# Side-chain edits in a minibinder against a phage tail tube assembly chaperone

The target was a phage tail tube assembly chaperone from Limosilactobacillus.

Target sequence: MKIDTTPLGIGKQSIEVNGSWGEIDQADELMISLYSIDAAGDNIVAGLKAERTLMKQAMEFFKNIFHLDKKQADQIYNKVDGQVMNLYITYVCGLIKGASEQSFAKFKESLKGENETDPKGELEKANE

Starting minibinder sequence: SKEETRAEFNYIKSKVEFNQKELKKIEDDPYINAAREALAKGKKVIDKTDTSNPTYDEAMKLLVLFRIAVGNMRSYHIKKALQ

A model of the two together, with the target as the first chain:
């Protein structure tokens, strides 16, 4: 499958990913970490710890599935907005687990249509 | 699997519905209003979905909307803790 990598700023529009058993298993592990953040509720310290764990696991996941070199990994860590990364993690996990192929831009656009408003402000808030 | 997808969708559905009720109790705040809007979009996804047989696209869309809501609720709690 082709995964849109333009949000990562690594000089590629997309990368071919096989969706192997190991990649699906790793995506499941990352999804468990996503649910752990949501379970923290209003416990600020638990939530911050879970977010740090998620970001570390997401970086390792992306290194594995995209075969990133050090410069690419440093680019993602230092330059990609945290709100964009939050949405992108879910987007990539979804594709690997069987969501329909689409660009990240189209994925974000699909979130707008649910409310029939001018959703640009809402997506910008989520990205912040 | 279809069984796994249904379980994930309905777990997220229960979280959306719970948080809609909880957010009714909280003051108006830009973060809370953004969370309410994301949950309302999630409710529209739920209402359009055959919850006995959701597609994985529907489950992932609902998950993203729920996570947007959670992120805003966490920002609100951090802001309140710093006051």

All structures and binding effects described here, however plausible, were computed rather than measured.

## Trial 1: Glu8→Asp

Glu8, in the binder's first helix, only grazed the target's Tyr35 and Lys97. In this binder, Glu8→Asp reduced predicted binding, and the starting design remained the running best. The variant could not be placed reliably on the target. Aspartate keeps the charge but suits helices less well, so the cost may have been to the helix itself.

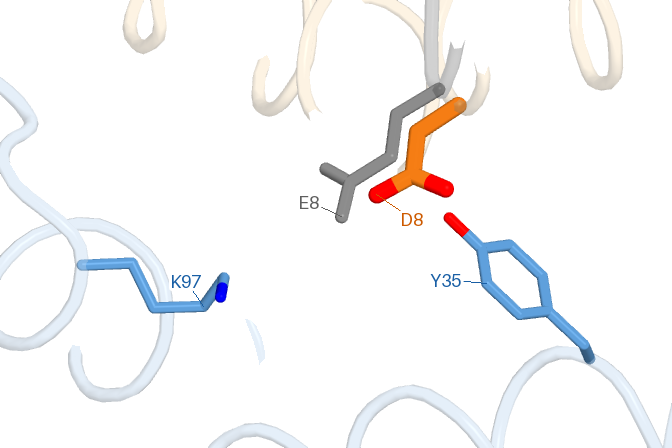
Glu8→Asp near target Tyr35 and Lys97, with the old side chain gray, the new one orange and the target's residues blue. In every panel, a dashed line is a polar contact in that particular model; the text goes by what most predictions agree on, which may be fewer bonds.

## Trial 2: Arg74→Lys

Arg74, in the binder's third helix, lay against target Gly47 and formed a salt bridge with target Glu51. With Arg74→Lys, interaction with the target was predicted to be disfavoured. No dependable bound structure emerged. Since lysine is also positive, arginine's longer reach or its flat, hydrogen-bonding guanidinium group probably mattered.

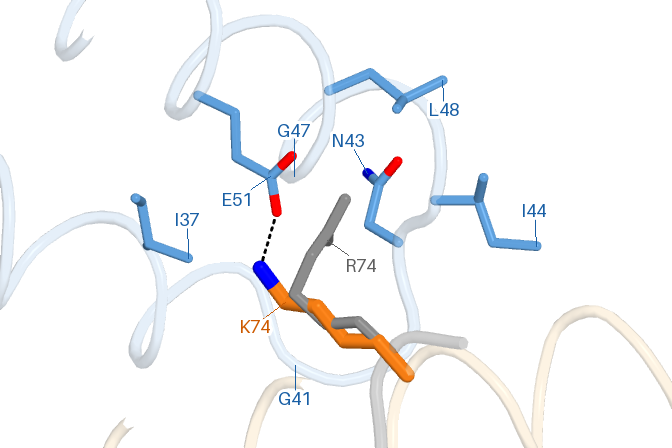
Arg74→Lys, with target residues including Ile37, Gly47 and Glu51.

## Trial 3: Ala81→Ile

Near the end of the third helix, the binder's Ala81 brushed target Ile44. For Ala81→Ile, the computed call was worse, and the binding geometry was uncertain. Enlarging a side chain beside a hydrophobic partner can improve packing, but branched isoleucine may have been too bulky here.

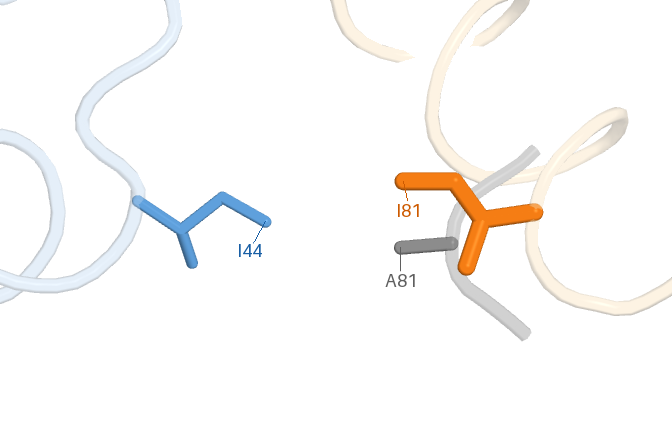
Ala81→Ile beside target Ile44.

## Trial 4: Phe66→Ile

Phe66, midway along the binder's third helix, rested against target Asp38. For Phe66→Ile, binding was expected to fall. The variant's contacts could not be trusted, but isoleucine may have been a poor substitute for the broad ring, either against the target or within the binder's own fold.

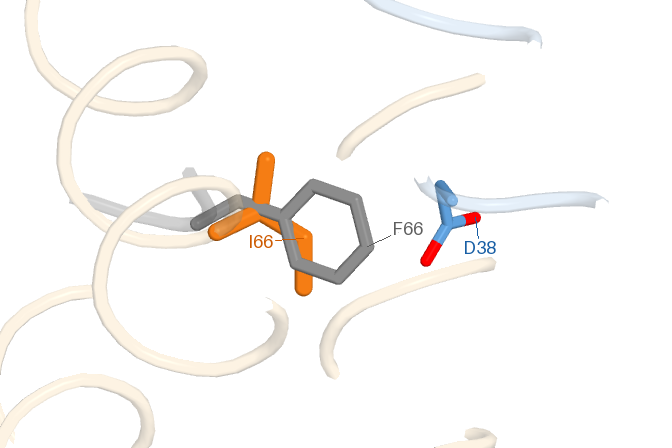
Phe66→Ile beside target Asp38.

## Trial 5: Glu4→Tyr

Glu4, early in the binder's first helix, had no lasting contact with the target. Judged against the running best, Glu4→Tyr conferred essentially no change in predicted binding and was not kept. Tyrosine found no steady partner either, which likely explained the tolerance. Elsewhere, binder Met60 lost its packing against target Met31 at no evident cost.

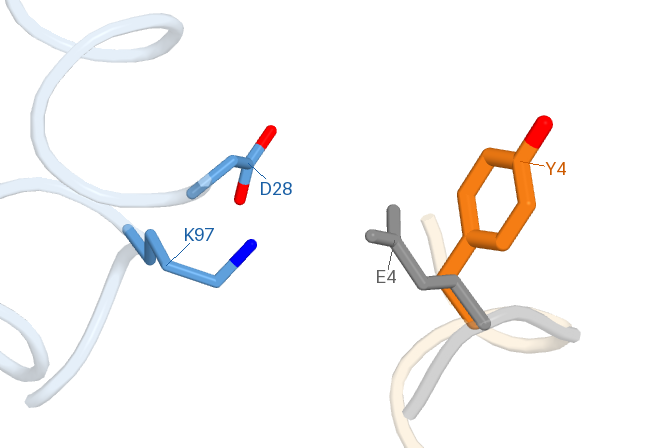
Glu4→Tyr, shown with target Asp28 and Lys97.

## Trial 6: Asp57→Lys

Asp57, in the binder's third helix, sat against Ala99 and Ser100 of a target loop, hydrogen-bonding to the serine's backbone and side chain. Introduced into the binder, Asp57→Lys compromised the modelled affinity. The complex had no convincing arrangement. A short carboxylate can accept hydrogen bonds from a backbone amide and a hydroxyl, and long, positive lysine presumably could not fill that role.

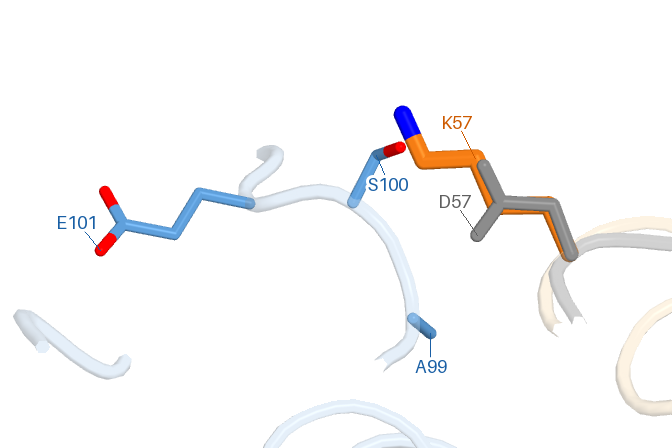
Asp57→Lys, overlaid on the earlier design's pose, with target Ala99, Ser100 and Glu101.

## Trial 7: Lys61→Ala

One turn further along, the binder's Lys61 leaned on target Ser110 and hydrogen-bonded to its backbone. In this binder, Lys61→Ala weakened predicted binding. The variant's placement was unresolved. A long, flexible, positive side chain may suit this end of the target helix, and alanine has none of those qualities.

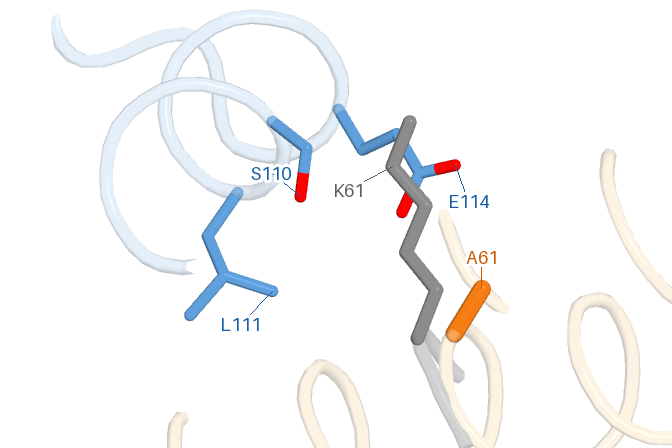
Lys61→Ala near target Ser110, Leu111 and Glu114.

## Trial 8: Tyr11→Leu

Tyr11, in the binder's first helix, packed against target Tyr35. Under the Tyr11→Leu variant, the computed interaction was disfavoured. No reliable contacts could be assigned. Leucine is hydrophobic but shorter and without a ring, so the result suggested that the target's tyrosine was better served by an aromatic partner here.

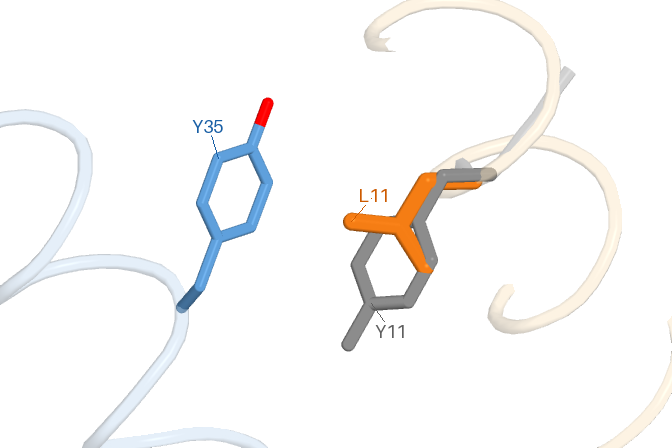
Tyr11→Leu beside target Tyr35.

## Trial 9: Arg74→Ser

The binder's Arg74 still lay on target Gly47 and paired with target Glu51. For Arg74→Ser, the predicted call was far worse, leaving the starting design as the running best. No credible complex was obtained. Serine gives up both length and charge, and its larger penalty suggested that lysine had preserved part of what arginine supplied.

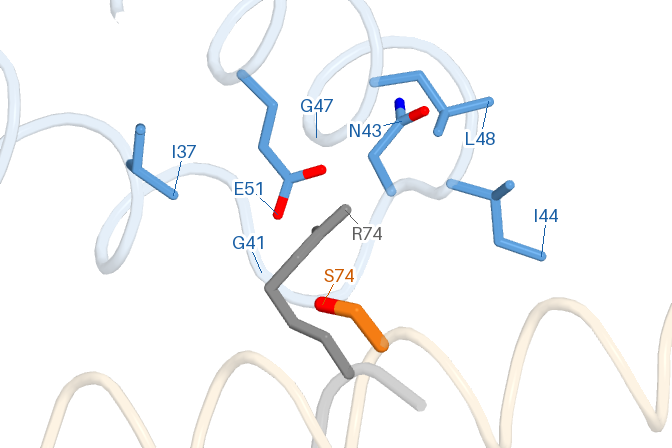
Arg74→Ser, with target residues including Ile37, Gly47 and Glu51.

## Trial 10: Lys15→Arg

Lys15, in the binder's first helix, made no persistent target contact. For Lys15→Arg, binding was expected to rise, and the variant became the running best.

Arg15 formed a salt bridge with target Asp38, and binder Glu8 gained one with target Lys97. Meanwhile, binder Met60 lost its packing against target Met31, and binder Lys61 lost its hydrogen bond to target Ser110. Arginine's reach plausibly helped secure the first helix in this version of the interface.

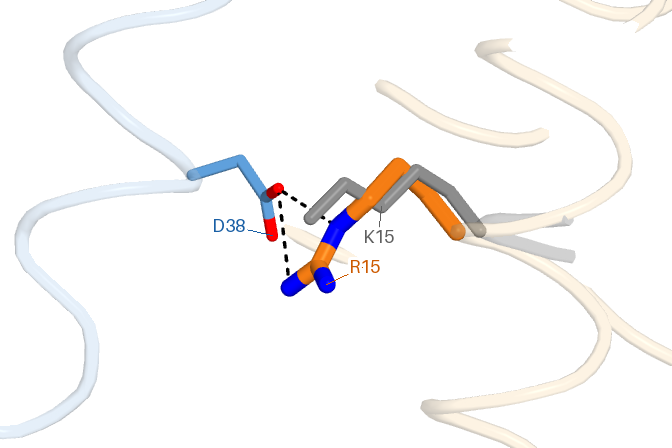
Lys15→Arg beside target Asp38.

## Trial 11: Lys61→Tyr

In the new running best, Lys61 of the third helix only skimmed target Ser110 and Leu111. Judged against that design, Lys61→Tyr conferred diminished predicted binding and was dropped. Its bound geometry was unclear, and lysine's faint contacts did not explain the loss. With both alanine and tyrosine faring worse, charge or flexibility may have mattered more than any particular bond.

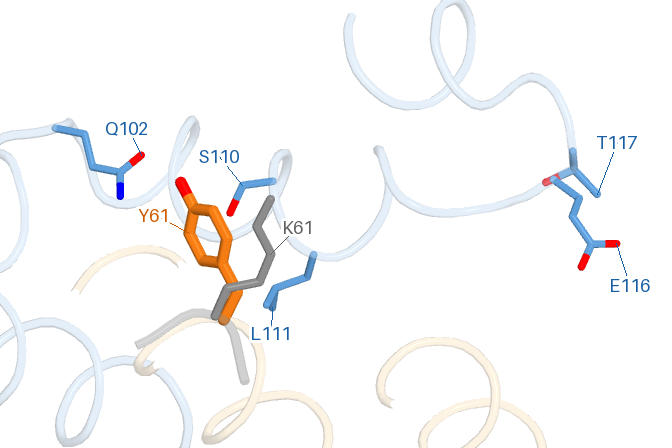
Lys61→Tyr, with target residues including Ser110, Leu111 and Glu116.

## Trial 12: Ile12→Val

Ile12, in the binder's first helix, pressed against target Tyr35. Introduced into the binder, Ile12→Val roughly conserved the predicted affinity, and isoleucine stayed. The smaller valine made only glancing contact with Tyr35. Close packing here seemed dispensable, perhaps because binder Tyr11 also covered that ring.

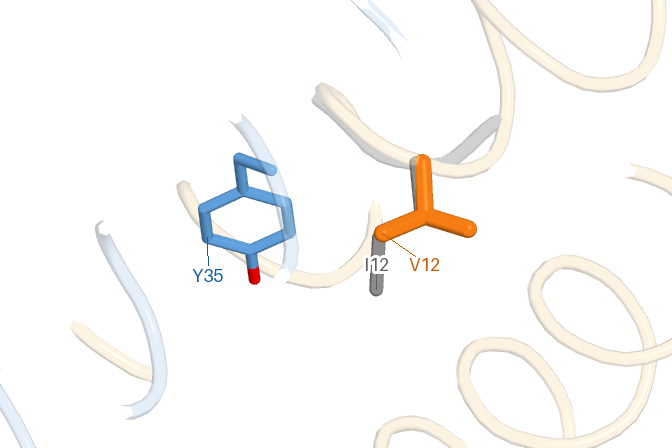
Ile12→Val beside target Tyr35.

## Trial 13: Arg67→Val

Arg67, in the middle of the binder's third helix, lay against target Leu34 and hydrogen-bonded to target Asn86 and Thr90. In this binder, Arg67→Val boosted predicted binding and was carried forward alongside Arg15.

Val67 nestled against Leu34 and Asn86 without those hydrogen bonds. Elsewhere, binder Asn19 gained a hydrogen bond to target Asp38, while binder Arg74 and Ala81 gained packing against target Ile37 and Ile44, respectively. Burying a large charged group is costly, and compact, nonpolar valine probably let the surfaces fit together better.

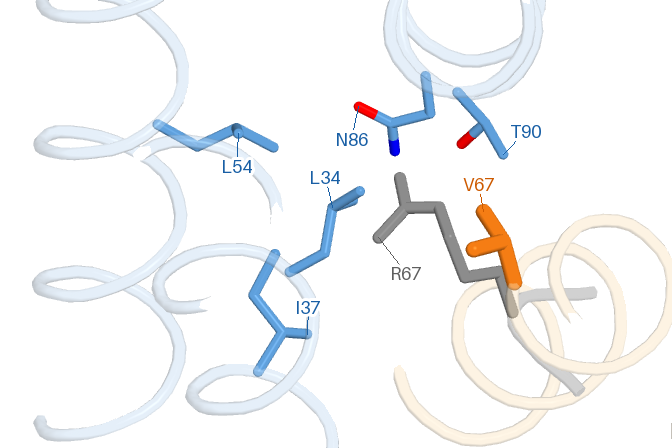
Arg67→Val, with target residues including Leu34, Asn86 and Thr90.

## Trial 14: Leu65→His

Leu65, in the binder's third helix, contacted target Leu111. Under the Leu65→His variant, the modelled interaction was largely unaffected, so leucine was retained. Histidine kept the Leu111 contact and also reached target Glu114. The position appeared to tolerate some polarity, though the added contact brought no clear benefit.

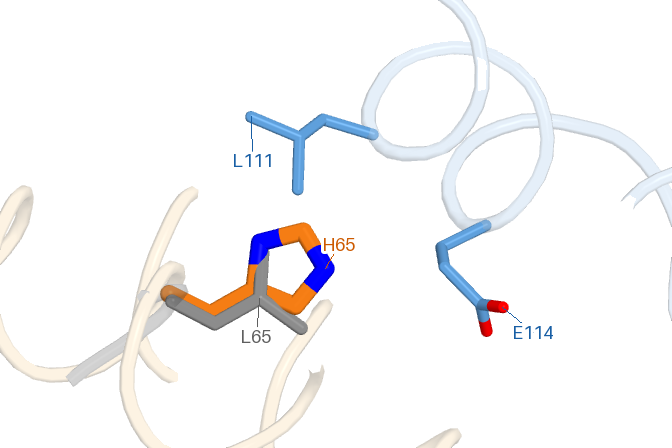
Leu65→His near target Leu111 and Glu114.

## Trial 15: Val64→Gly

Val64, in the binder's third helix, packed among target Thr90, Phe107 and Leu111. For Val64→Gly, the computed call was far better, and the edit joined the running best.

Glycine scarcely touched those residues or target Leu87, but binder Met60 gained packing against target Tyr91. Glycine usually destabilises helices and offers no side chain to bury, so the gain was probably indirect. Valine may have acted as a wedge, holding neighbouring binder residues away from their best fit.

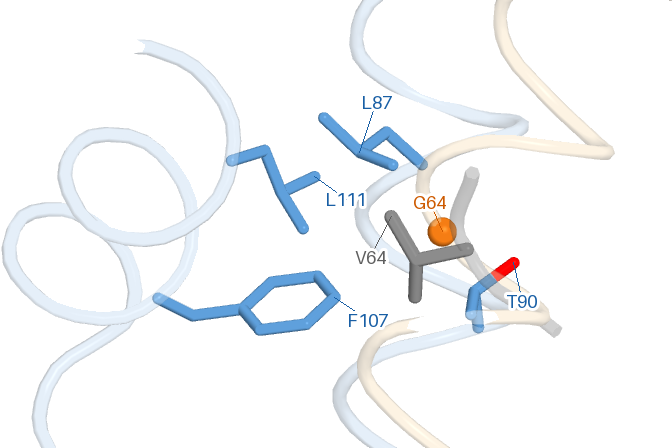
Val64→Gly among target Leu87, Thr90, Phe107 and Leu111.

## Trial 16: Arg15→Lys

Arg15, in the binder's first helix, still formed its salt bridge with target Asp38. For Arg15→Lys, binding was expected to hold, and the running best kept arginine. Lysine barely reached Asp38. Arginine had been the better of the two in trial 10, so the intervening edits at binder positions 64 and 67 may have made the bridge less important. An edit's value can depend on the rest of the interface.

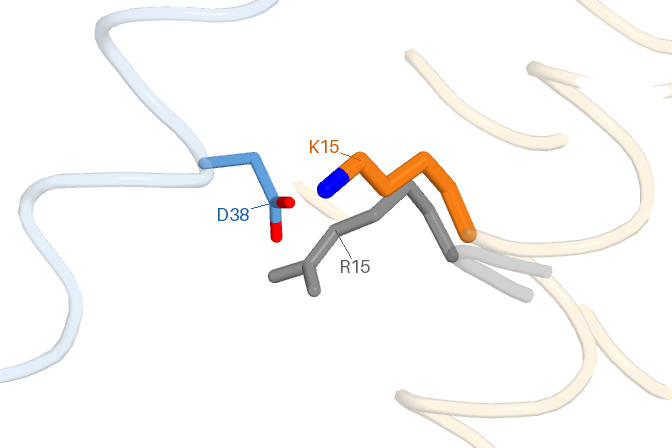
Arg15→Lys beside target Asp38.

## Trial 17: Tyr56→Pro

Tyr56, near the start of the binder's third helix, lay across target Gly94, Lys97, Gly98 and Ala99. Judged against the running best, Tyr56→Pro conferred improved predicted binding and was kept.

Proline packed only against Gly98 and Ala99 in the target loop. Binder Glu4 gained a salt bridge with target Lys97 and binder Glu8 settled against target Met31, while binder Leu63 lost its packing with target Tyr35. Proline is often tolerated in a helix's first turn, and removing the bulky tyrosine may have opened Lys97 to the first helix.

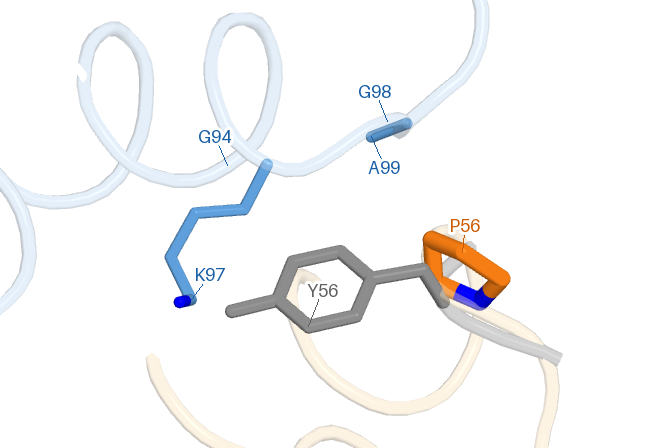
Tyr56→Pro near target Gly94, Lys97, Gly98 and Ala99.

## Trial 18: Glu8→Ala

Glu8, in the binder's first helix, now touched target Met31 and formed a salt bridge with target Lys97, but also sat near the like charge of target Asp28. Introduced into the binder, Glu8→Ala left the computed affinity about the same, and glutamate stayed. Alanine only brushed target Met31 and Tyr35. Relief of repulsion may have offset the lost contacts, and alanine, unlike the aspartate tried earlier, favours helices.

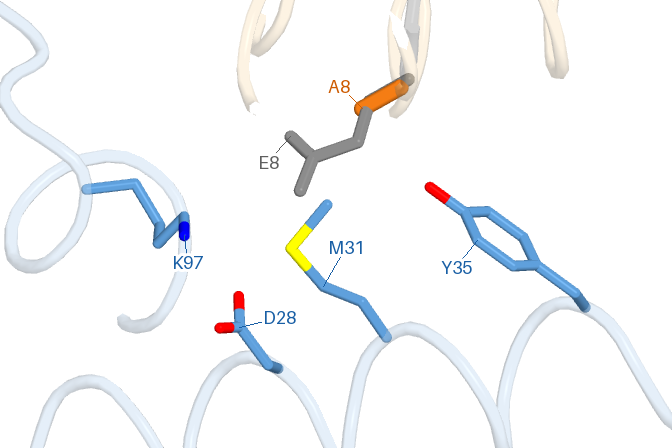
Glu8→Ala, shown with target Asp28, Met31, Tyr35 and Lys97.

## The overall best design

The best design carried Lys15→Arg + Tyr56→Pro + Val64→Gly + Arg67→Val. It was predicted to bind far better than the start, with a confidently modelled interface.

Final sequence: SKEETRAEFNYIKSRVEFNQKELKKIEDDPYINAAREALAKGKKVIDKTDTSNPTPDEAMKLLGLFVIAVGNMRSYHIKKALQ

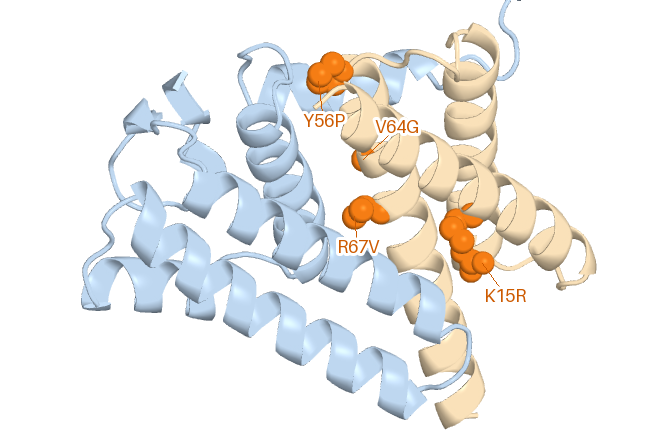
The whole final complex, with the target pale blue, the binder pale orange and the side chains that differ from the start as orange spheres.

## What this target wants from a binder

The predictions favoured compact residues at key points on the binder's third helix: proline at 56 against the target loop, glycine at 64 facing target Thr90 and Phe107, and valine at 67 against target Leu34. Each was accompanied by new contacts elsewhere.

Around these, they favoured keeping the binder's Arg74 for target Glu51, Asp57 for hydrogen bonds to target Ser100, and the aromatic Tyr11 and Phe66 against target Tyr35 and Asp38, respectively. Lysine was preferred at binder position 61. Arginine at 15 helped in one setting and mattered little later, while positions 4, 12 and 65 tolerated the replacements tried.

The predictions argued against aspartate at binder position 8, isoleucine at 81, a reversed charge at 57, a shorter side chain at 74, and aliphatic replacements for the rings at 11 and 66. They also disfavoured the original, larger side chains at 56, 64 and 67, even though each had made direct contact with the target.